Side-chain swaps in a minibinder against methylated-DNA--protein-cysteine methyltransferase

The target is methylated-DNA--protein-cysteine methyltransferase from Lachnospiraceae, possibly a single domain of it.

Target sequence: MAFATYETVLGTFRIDYEDDVAISLTKLKEAPSEFGIKTKFTDIVFAQLDEYFNGIRNRFEFKYELRGTQFQKKVWQVLCTIPYGETRTYKEIAKAIGNKNASQAVGLANSKNPLMIIVPCHRVIGSKGDLVGYAGGLSLKETLLKIEEISNI

Starting sequence of the 66-residue binder: MRRYSASERRRLERRLARLQRRYGRARSARAKIRLLRQQIRVRRMLGRPNMFPLIMEIARLREAAQ

Modelled complex:
Amino acid sequence: MAFATYETVLGTFRIDYEDDVAISLTKLKEAPSEFGIKTKFTDIVFAQLDEYFNGIRNRFEFKYELRGTQFQKKVWQVLCTIPYGETRTYKEIAKAIGNKNASQAVGLANSKNPLMIIVPCHRVIGSKGDLVGYAGGLSLKETLLKIEEISNI
Amino acid sequence: MRRYSASERRRLERRLARLQRRYGRARSARAKIRLLRQQIRVRRMLGRPNMFPLIMEIARLREAAQ
């Protein structure tokens, strides 16, 4: 397992990777003390993130791997089906995984998403349209949704 | 990727400059948002990738207009 860090228009991000496969992507709250190792693969990931932030890209085209419980992976896989510029409620995700009563468990799995932005947990909202919980903070979630709304043409 | 001739690119650049001047003179949020969207469209045609500030300004203007 290796990592790299990148400065972006939305802050400093850390990618954890194995070979040419992304394992986690997180926004750092503070400046990193260690920067890791950039590769051609990590440069590709962050070039695509830059395109996404600029409203040019709506799909990511690099390998990633979801690691977690069977339930977590079911939730994250359903998140990946939410089209760019659309949102779903936690209840809708629970129904899609075959357990309509699991909205709270879905919310917990959503908050533990290891690959923010890439796995679009920001596209899940409360039943009243409210923004609830996001690993990178509500400001980041709002920004991602605005990028998608304004750029979805 | 769409490619444009040198004369077409110059025409688009002149349009972008005009849109920027009109944006600077615009007084309403609605007019500003319309001009920003047109600038984004022209920047896409020119292959210019730095649109994030325009996107965020549209978002800001929408919130202020509510």
């Amino acid at each position: 397992m290796a990592f790299a860090t990148y400065e972006t228009v939305l802050g400093t991000f850390r990618i954890d990777y194995e070979d040419d496969v992304a394992i986690s992507l997180t926004k750092l709250k503070e400046a990193p003390s260690e920067f890791g190792i950039k590769t051609k693969f990590t440069d590709i990931v962050f070039a695509q993130l830059d395109e996404y932030f600029n409203g040019i890209r709506n799909r990511f085209e690099f390998k990633y791997e979801l690691r977690g419980t069977q339930f977590q992976k079911k939730v994250w896989q359903v998140l990946c089906t939410i089209p760019y510029g659309e949102t779903r409620t936690y209840k809708e995700i629970a129904k899609a995984i075959g357990n309509k009563n699991a909205s709270q468990a879905v919310g917990l799995a959503n908050s533990k998403n290891p690959l923010m932005i890439i796995v679009p947990c920001h596209r899940v909202i409360g039943s009243k349209g409210d923004l609830v919980g996001y690993a990178g903070g509500l400001s980041l979630k709002e920004t991602l949704l605005k990028i998608e709304e304004i750029s979805n043409i | 990727m769409r490619r444009y001739s040198a004369s077409e690119r110059r025409r688009l650049e002149r349009r972008l400059a005009r849109l920027q001047r009109r944006y600077g003179r615009a007084r309403s949020a609605r007019a500003k948002i319309r001009l920003l969207r047109q600038q984004i469209r022209v920047r896409r045609m020119l292959g210019r990738p730095n649109m994030f500030p325009l996107i965020m300004e549209i978002a800001r203007l929408r919130e202020a207009a509510q």

All structures and outcomes below are computed from a structural model and remain unverified by measurement.

Trial 1. M51V+E63L alters helix 3 of the starting binder, the initial working design. M51 lies against target I56 and makes a backbone hydrogen bond to target N54, while E63 forms a salt bridge with target K146. Upon these swaps, the complex is predicted to form less readily. The variant cannot be placed reliably on the target and is dropped. Leucine cannot pair with a lysine's charge, and β-branched valine may suit the start of a helix poorly, so either could be responsible.

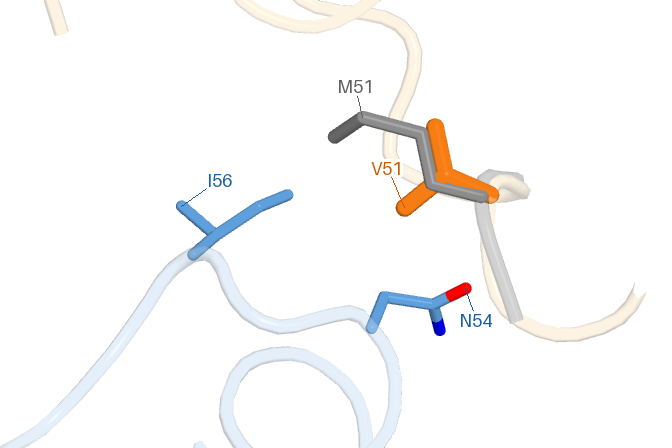
Binder swap M51V beside target N54 and I56, with the old side chain gray, the new one orange and target residues blue. Only one of the repeated predictions is pictured each time, with dashes for its possible hydrogen bonds; a bond that most other predictions lack is treated as absent in the text.

Trial 2. R37H+I58L+E63I changes R37 in helix 2, which hydrogen-bonds to the backbone of target I150, along with I58, which rests on I150, and E63, the partner of target K146. The result is likely a much poorer binder than the working design, and it is discarded. No dependable pose emerges. Histidine is probably too short to replace the arginine's hydrogen bond, and isoleucine cannot form a salt bridge.

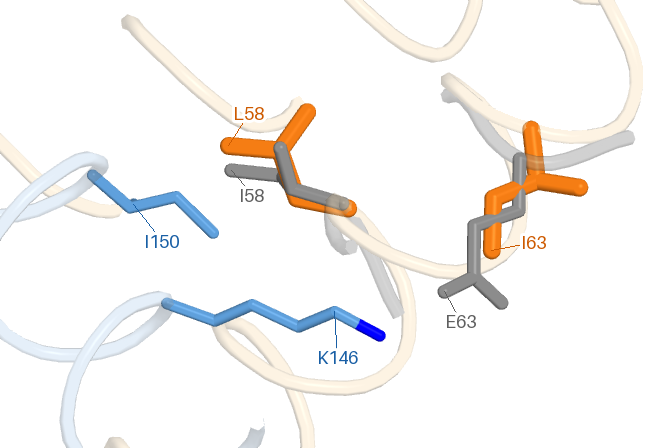
Binder swaps E63I and I58L with target K146 and I150.

Trial 3. R44K+P49L+N50R covers helix 2 and the following loop. R44 hydrogen-bonds to the backbone of target G55, P49 grazes target N54 and I56, and N50 grazes N54. With these swaps introduced, predicted affinity rises, and the variant becomes the working design. L49 now packs on target I56, whereas K44 loses the hydrogen bond and only brushes G55, S151 and I153. R50 remains peripheral, and binder E63 comes near the like-charged target E142. The leucine's nonpolar contact is a plausible source of the gain, although it is not tested alone.

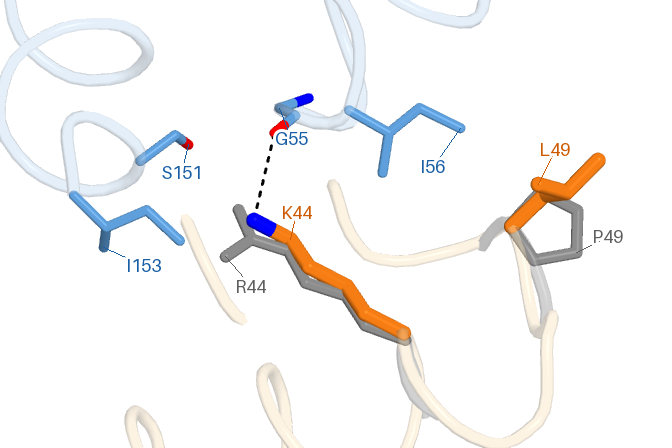
Binder swaps R44K and P49L with target G55, I56, S151 and I153.

Trial 4. F52W+E63N returns to helix 3. F52 sits among target V9, L10, F53 and I147, with a backbone hydrogen bond to N54, and E63 pairs with target K146 while lying near E142. The combination probably impairs binding severely and is not kept. The model finds no convincing arrangement of the two chains. Tryptophan's double ring may be too broad for this hydrophobic site, and neutral asparagine gives up the salt bridge.

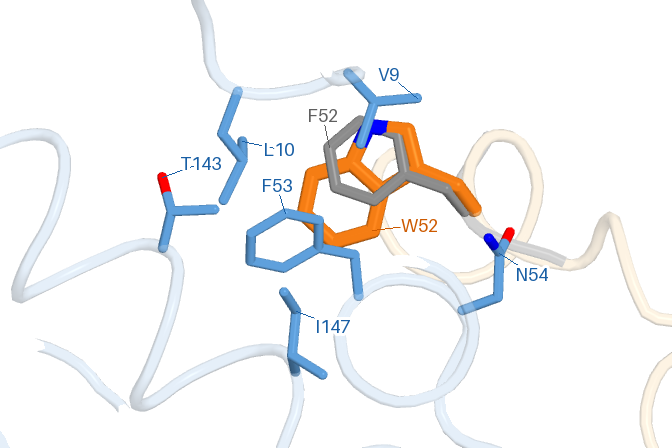
Binder swap F52W, overlaid on the earlier design's pose, with target V9, L10, F53, N54, T143 and I147.

Trial 5. K44D+L49M replaces a lysine that lightly touches target G55, S151 and I153, and a leucine that lies on target I56. Carrying both, the binder is expected to attach far less firmly, so the working design stands. Its position on the target becomes uncertain. Methionine remains hydrophobic, making aspartate the likelier problem: it is short and would bring negative charge toward backbone carbonyl groups of the target.

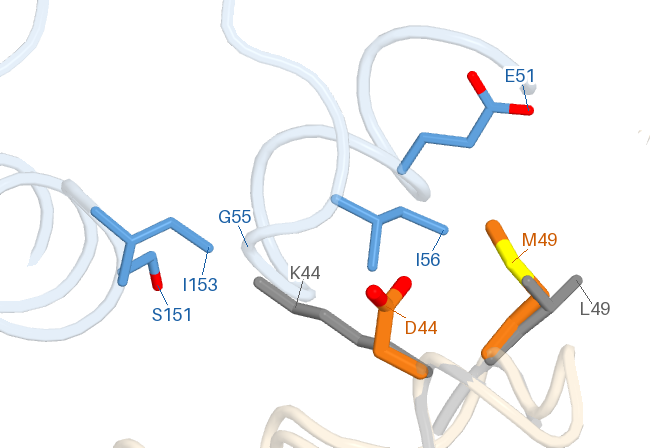
Binder swaps L49M and K44D, overlaid on the earlier design's pose, with target E51, G55, I56, S151 and I153.

Trial 6. R48S shortens a loop residue that has no lasting contact with the target. Upon this swap, the modelled complex forms more readily, and S48 joins the working design. The serine merely skims target I56, but binder L49 gains a backbone hydrogen bond to target N54, and binder F52 now reaches target T143. The benefit belongs to this one swap and seems indirect, perhaps because a small side chain lets the loop settle differently.

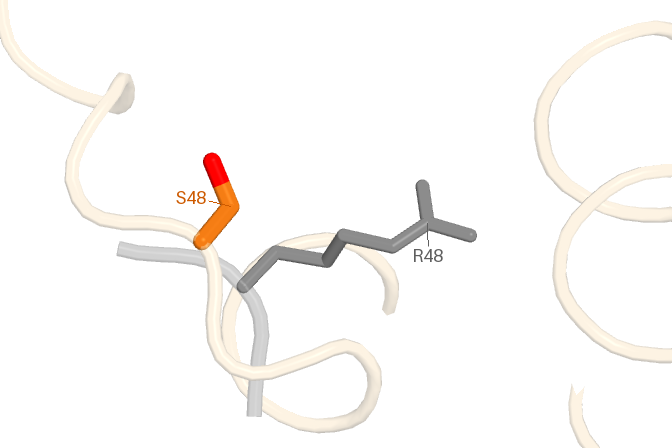
Binder swap R48S, with no target residue near enough to be drawn.

Trial 7. F52Y+I58Y puts tyrosines in place of F52, which contacts target V9, L10, T143, I147 and N54, and I58, which contacts target I150. The variant is likely on par with the working design and is not adopted. Y52 retains the phenylalanine's contacts, and Y58 extends to target I153. Binder R37 and R41 also pack on I153, with R41 hydrogen-bonding to its backbone. However, R37 loses its bond to I150, and binder I55 no longer packs on N54. These changes may cancel, and position 52 appears to have room for a hydroxyl.

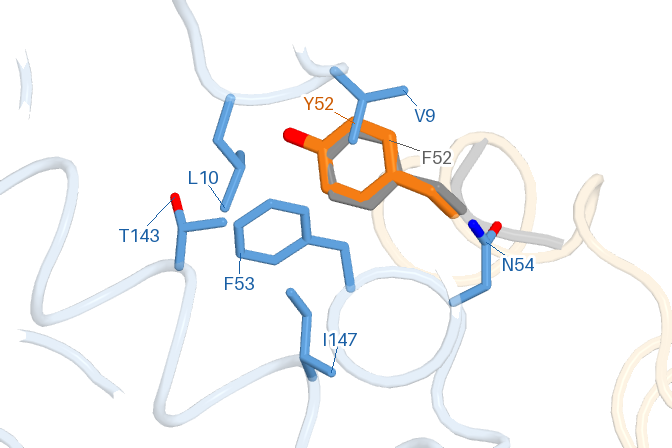
Binder swap F52Y with target V9, L10, F53, N54, T143 and I147.

Trial 8. K44I+L49I+F52I affects K44, which just reaches target G55; L49, which contacts target N54 and I56; and F52, which occupies the site around target V9, L10 and I147. With the isoleucines introduced, computed affinity falls sharply, and none is retained. No binding mode is predicted with confidence. Isoleucine may be unable to fill the space of an aromatic ring, though the swaps at 44 and 49 could also contribute.

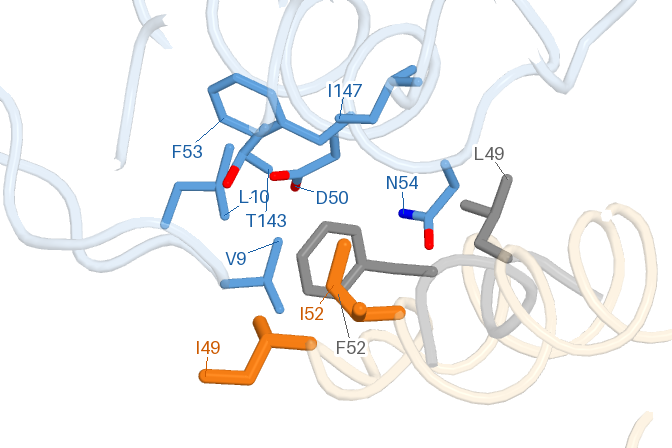
Binder swaps F52I and L49I with target V9, L10, D50, F53, N54, T143 and I147.

Trial 9. R37V+E63R replaces the arginine bonded to the backbone of target I150 and the glutamate paired with target K146. The pair probably impairs binding greatly and is set aside. V37 packs on target I153 but cannot supply the side-chain hydrogen bond, and R63 finds no stable partner. Repulsion between R63 and K146 is a reasonable explanation, but it cannot be separated from the loss at position 37.

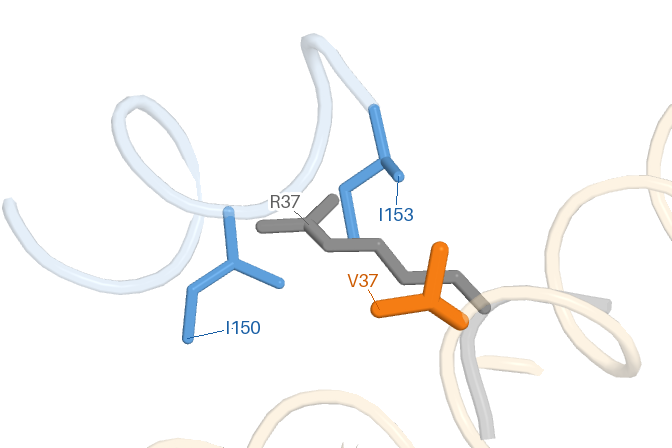
Binder swap R37V with target I150 and I153.

Trial 10. K44R+M56L+A59E restores arginine at 44, where lysine brushes target G55, and changes M56 and A59, which lie against target T143 and K146, respectively. Carrying these swaps, the binder is predicted to attach much less firmly, and the working design is unchanged. The variant has no well-defined pose. The starting design accommodated R44, so suspicion falls on helix 3. Glutamate could complement K146 in charge yet be too large for alanine's place, and branched leucine may fit less well than flexible methionine.

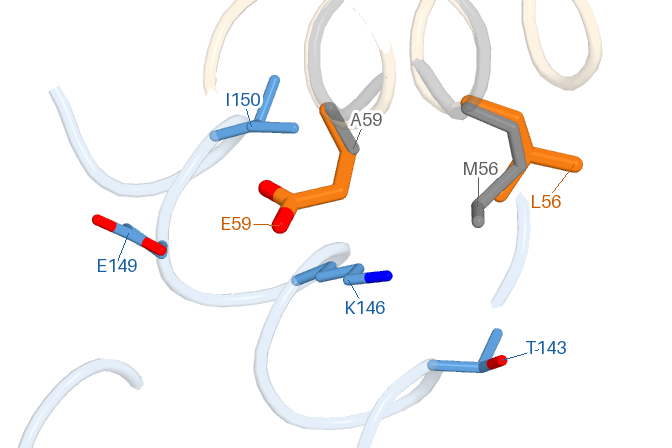
Binder swaps A59E and M56L, overlaid on the earlier design's pose, with target T143, K146, E149 and I150.

Trial 11. K44Y+M56V+A59S varies the same residues, which face target G55, T143 and K146, respectively. Upon these swaps, the complex is expected to form far less readily, and they are abandoned. The placement is again unreliable, leaving no contacts to explain the result. Tyrosine may crowd the target loop, valine may fall short of T143, and both valine and serine favor helices less than the residues they replace.

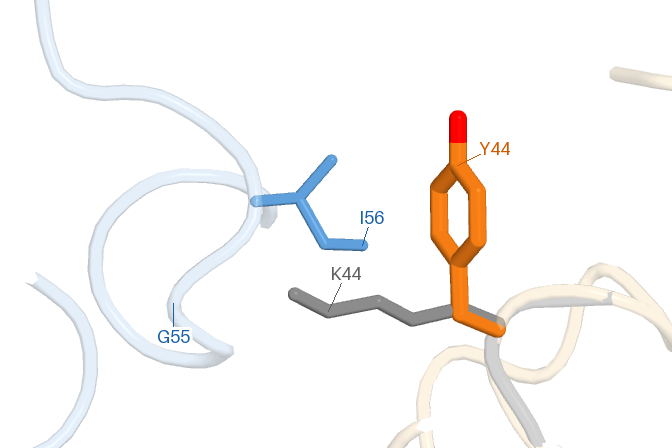
Binder swap K44Y, overlaid on the earlier design's pose, with target G55 and I56.

Trial 12. S7A changes a helix 1 residue with no persistent target contact. The variant is likely as good a binder as the working design, which keeps S7. Alanine also stays clear of the target, consistent with a position that contributes little to the interface.

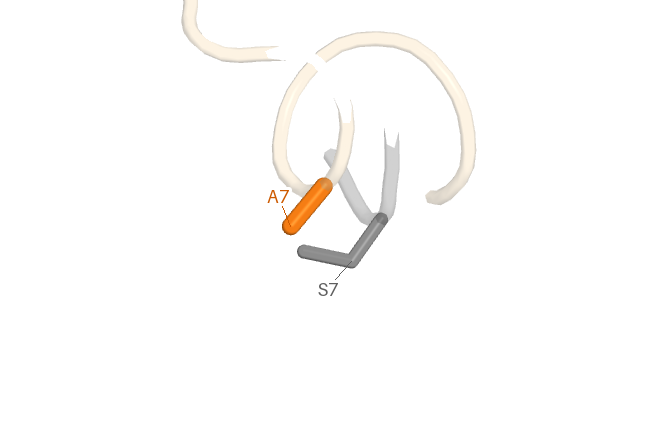
Binder swap S7A, with no target residue within drawing range.

Trial 13. L49M+R62V replaces the loop leucine contacting target N54 and I56, and the helix 3 arginine that forms a salt bridge with target E149. With both introduced, predicted affinity holds steady, and neither is carried forward. M49 preserves the leucine's contacts and also reaches target D50 and E51, while binder K44 gains a hydrogen bond to the backbone of target G55. V62 makes no lasting contact. Either the salt bridge matters little or the added contacts offset its loss.

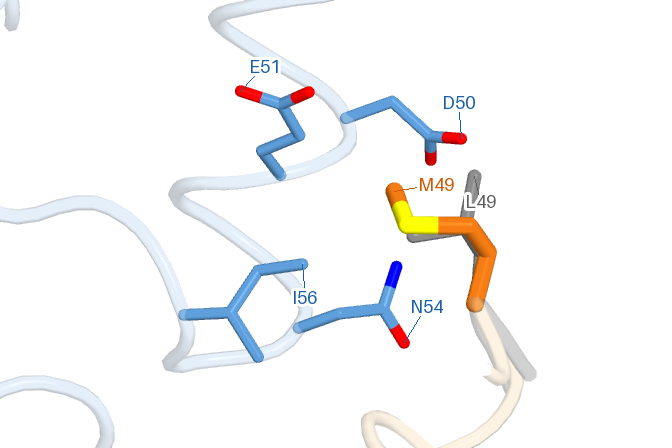
Binder swap L49M with target D50, E51, N54 and I56.

Trial 14. L49M+I55N+R62L again changes L49, beside target N54 and I56, and R62, opposite target E149. It also replaces binder I55, which nestles among target N54, I147 and I150. This set probably weakens binding drastically and is dropped. The model cannot settle on a pose. Since trial 13 tolerates both M49 and loss of the salt bridge, I55N is the leading suspect, as it would put a polar amide against hydrophobic side chains.

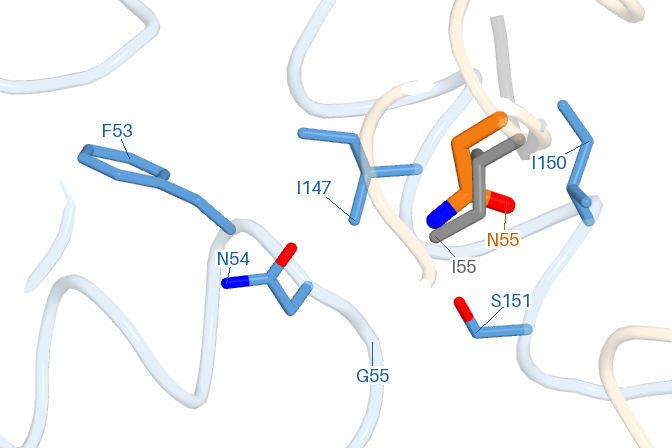
Binder swap I55N with target F53, N54, G55, I147, I150 and S151.

Trial 15. R43L+M51G changes R43 in helix 2, which has no regular target contact, and M51, which now both packs on target N54 and bonds to it through the backbone. Carrying these swaps, the binder is predicted to attach more firmly and becomes the working design. G51 keeps the hydrogen bond, and L43 grazes target I56. Binder K44 gains a bond to the backbone of target S151, L49 trades its bond to N54 for packing on target D50 and N54, and F52 leaves target T143. Removing the methionine side chain may let the loop reseat, but the leucine's share is unknown.

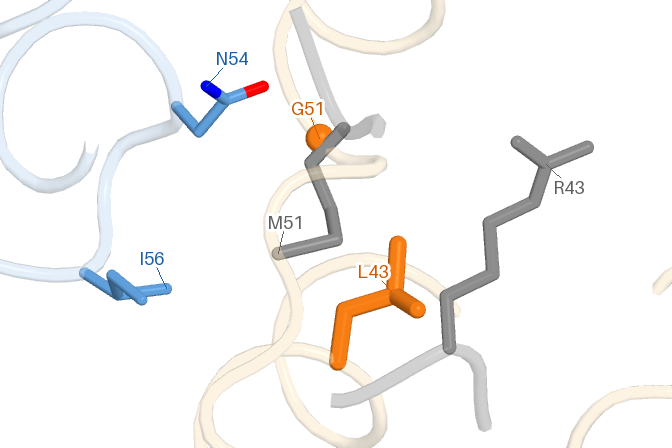
Binder swaps M51G and R43L with target N54 and I56.

Trial 16. G24A adds a methyl group in helix 1, where the glycine has no sustained target contact. Upon this swap, the modelled complex forms about as readily, and G24 stays. A24 likewise does not engage the target, and any helix stabilization it offers brings no evident gain.

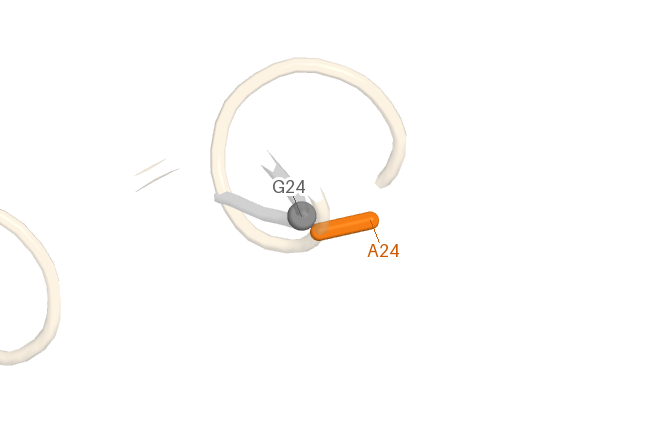
Binder swap G24A, with no target residue close enough to show.

Trial 17. R3E+I58V reverses the charge of R3, in an N-terminal loop without stable target contacts, and shortens I58, which lies on target I150. The variant is likely on par with the working design and is not taken up. E3 remains free of the target, and V58 still packs on I150, suggesting that a smaller hydrophobic side chain suffices there.

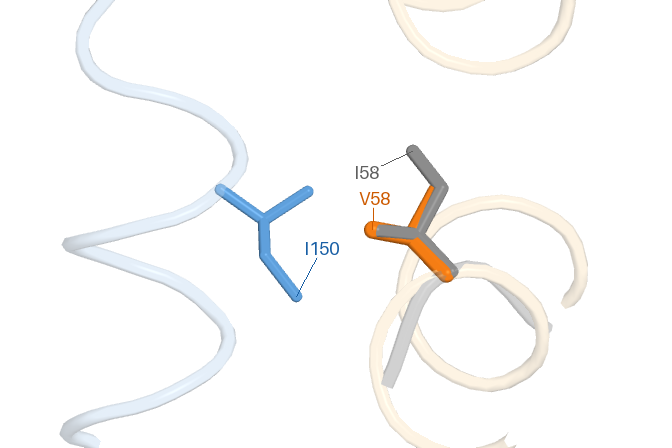
Binder swap I58V with target I150.

The best design overall is that of trial 15, which carries R43L+R44K+R48S+P49L+N50R+M51G. It is predicted to bind far better than the starting design, with a confidently modelled interface.

Final binder sequence: MRRYSASERRRLERRLARLQRRYGRARSARAKIRLLRQQIRVLKMLGSLRGFPLIMEIARLREAAQ

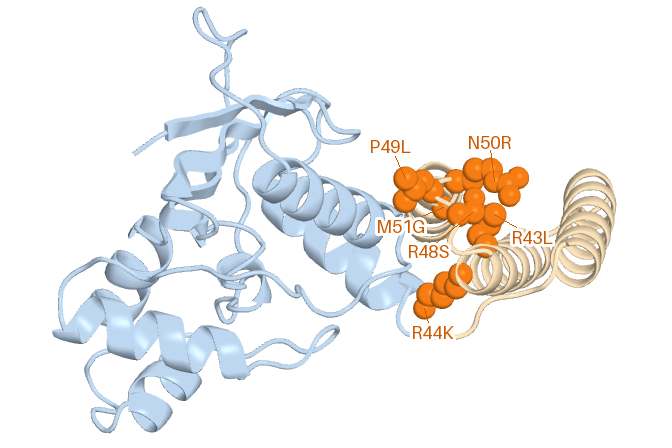
The final complex, with the target pale blue, the binder pale orange and side chains that differ from the start as orange spheres.

Against this target, the predictions favor a hydrophobic center on binder helix 3. Position 52 suits phenylalanine or tyrosine against target V9, L10 and I147, and position 55 suits a nonpolar residue such as isoleucine against I147 and I150. Binder M56 and the small A59, facing target T143 and K146, are best retained. Position 58 accepts isoleucine, valine or tyrosine on target I150. Target N54 takes backbone hydrogen bonds from binder residues 51 and 52. Nearby, the predictions favor serine over arginine at 48, leucine or methionine at 49, and glycine at 51, the last tested together with L43.

Around this center, the models favor long, positively charged side chains at binder 37 and 44, where R37 and K44 reach the backbones of target I150 and S151, while binder I40 and R41 cover target I153. They also favor glutamate at 63 opposite target K146, as every variant lacking it fares worse. The bridge from binder R62 to target E149 appears more dispensable. Choices to avoid include tryptophan or isoleucine at 52, a polar residue at 55, a larger residue at 59, aspartate, isoleucine or tyrosine at 44, and a neutral or positive residue at 63, although each of these cautions is inferred from swaps made in combination.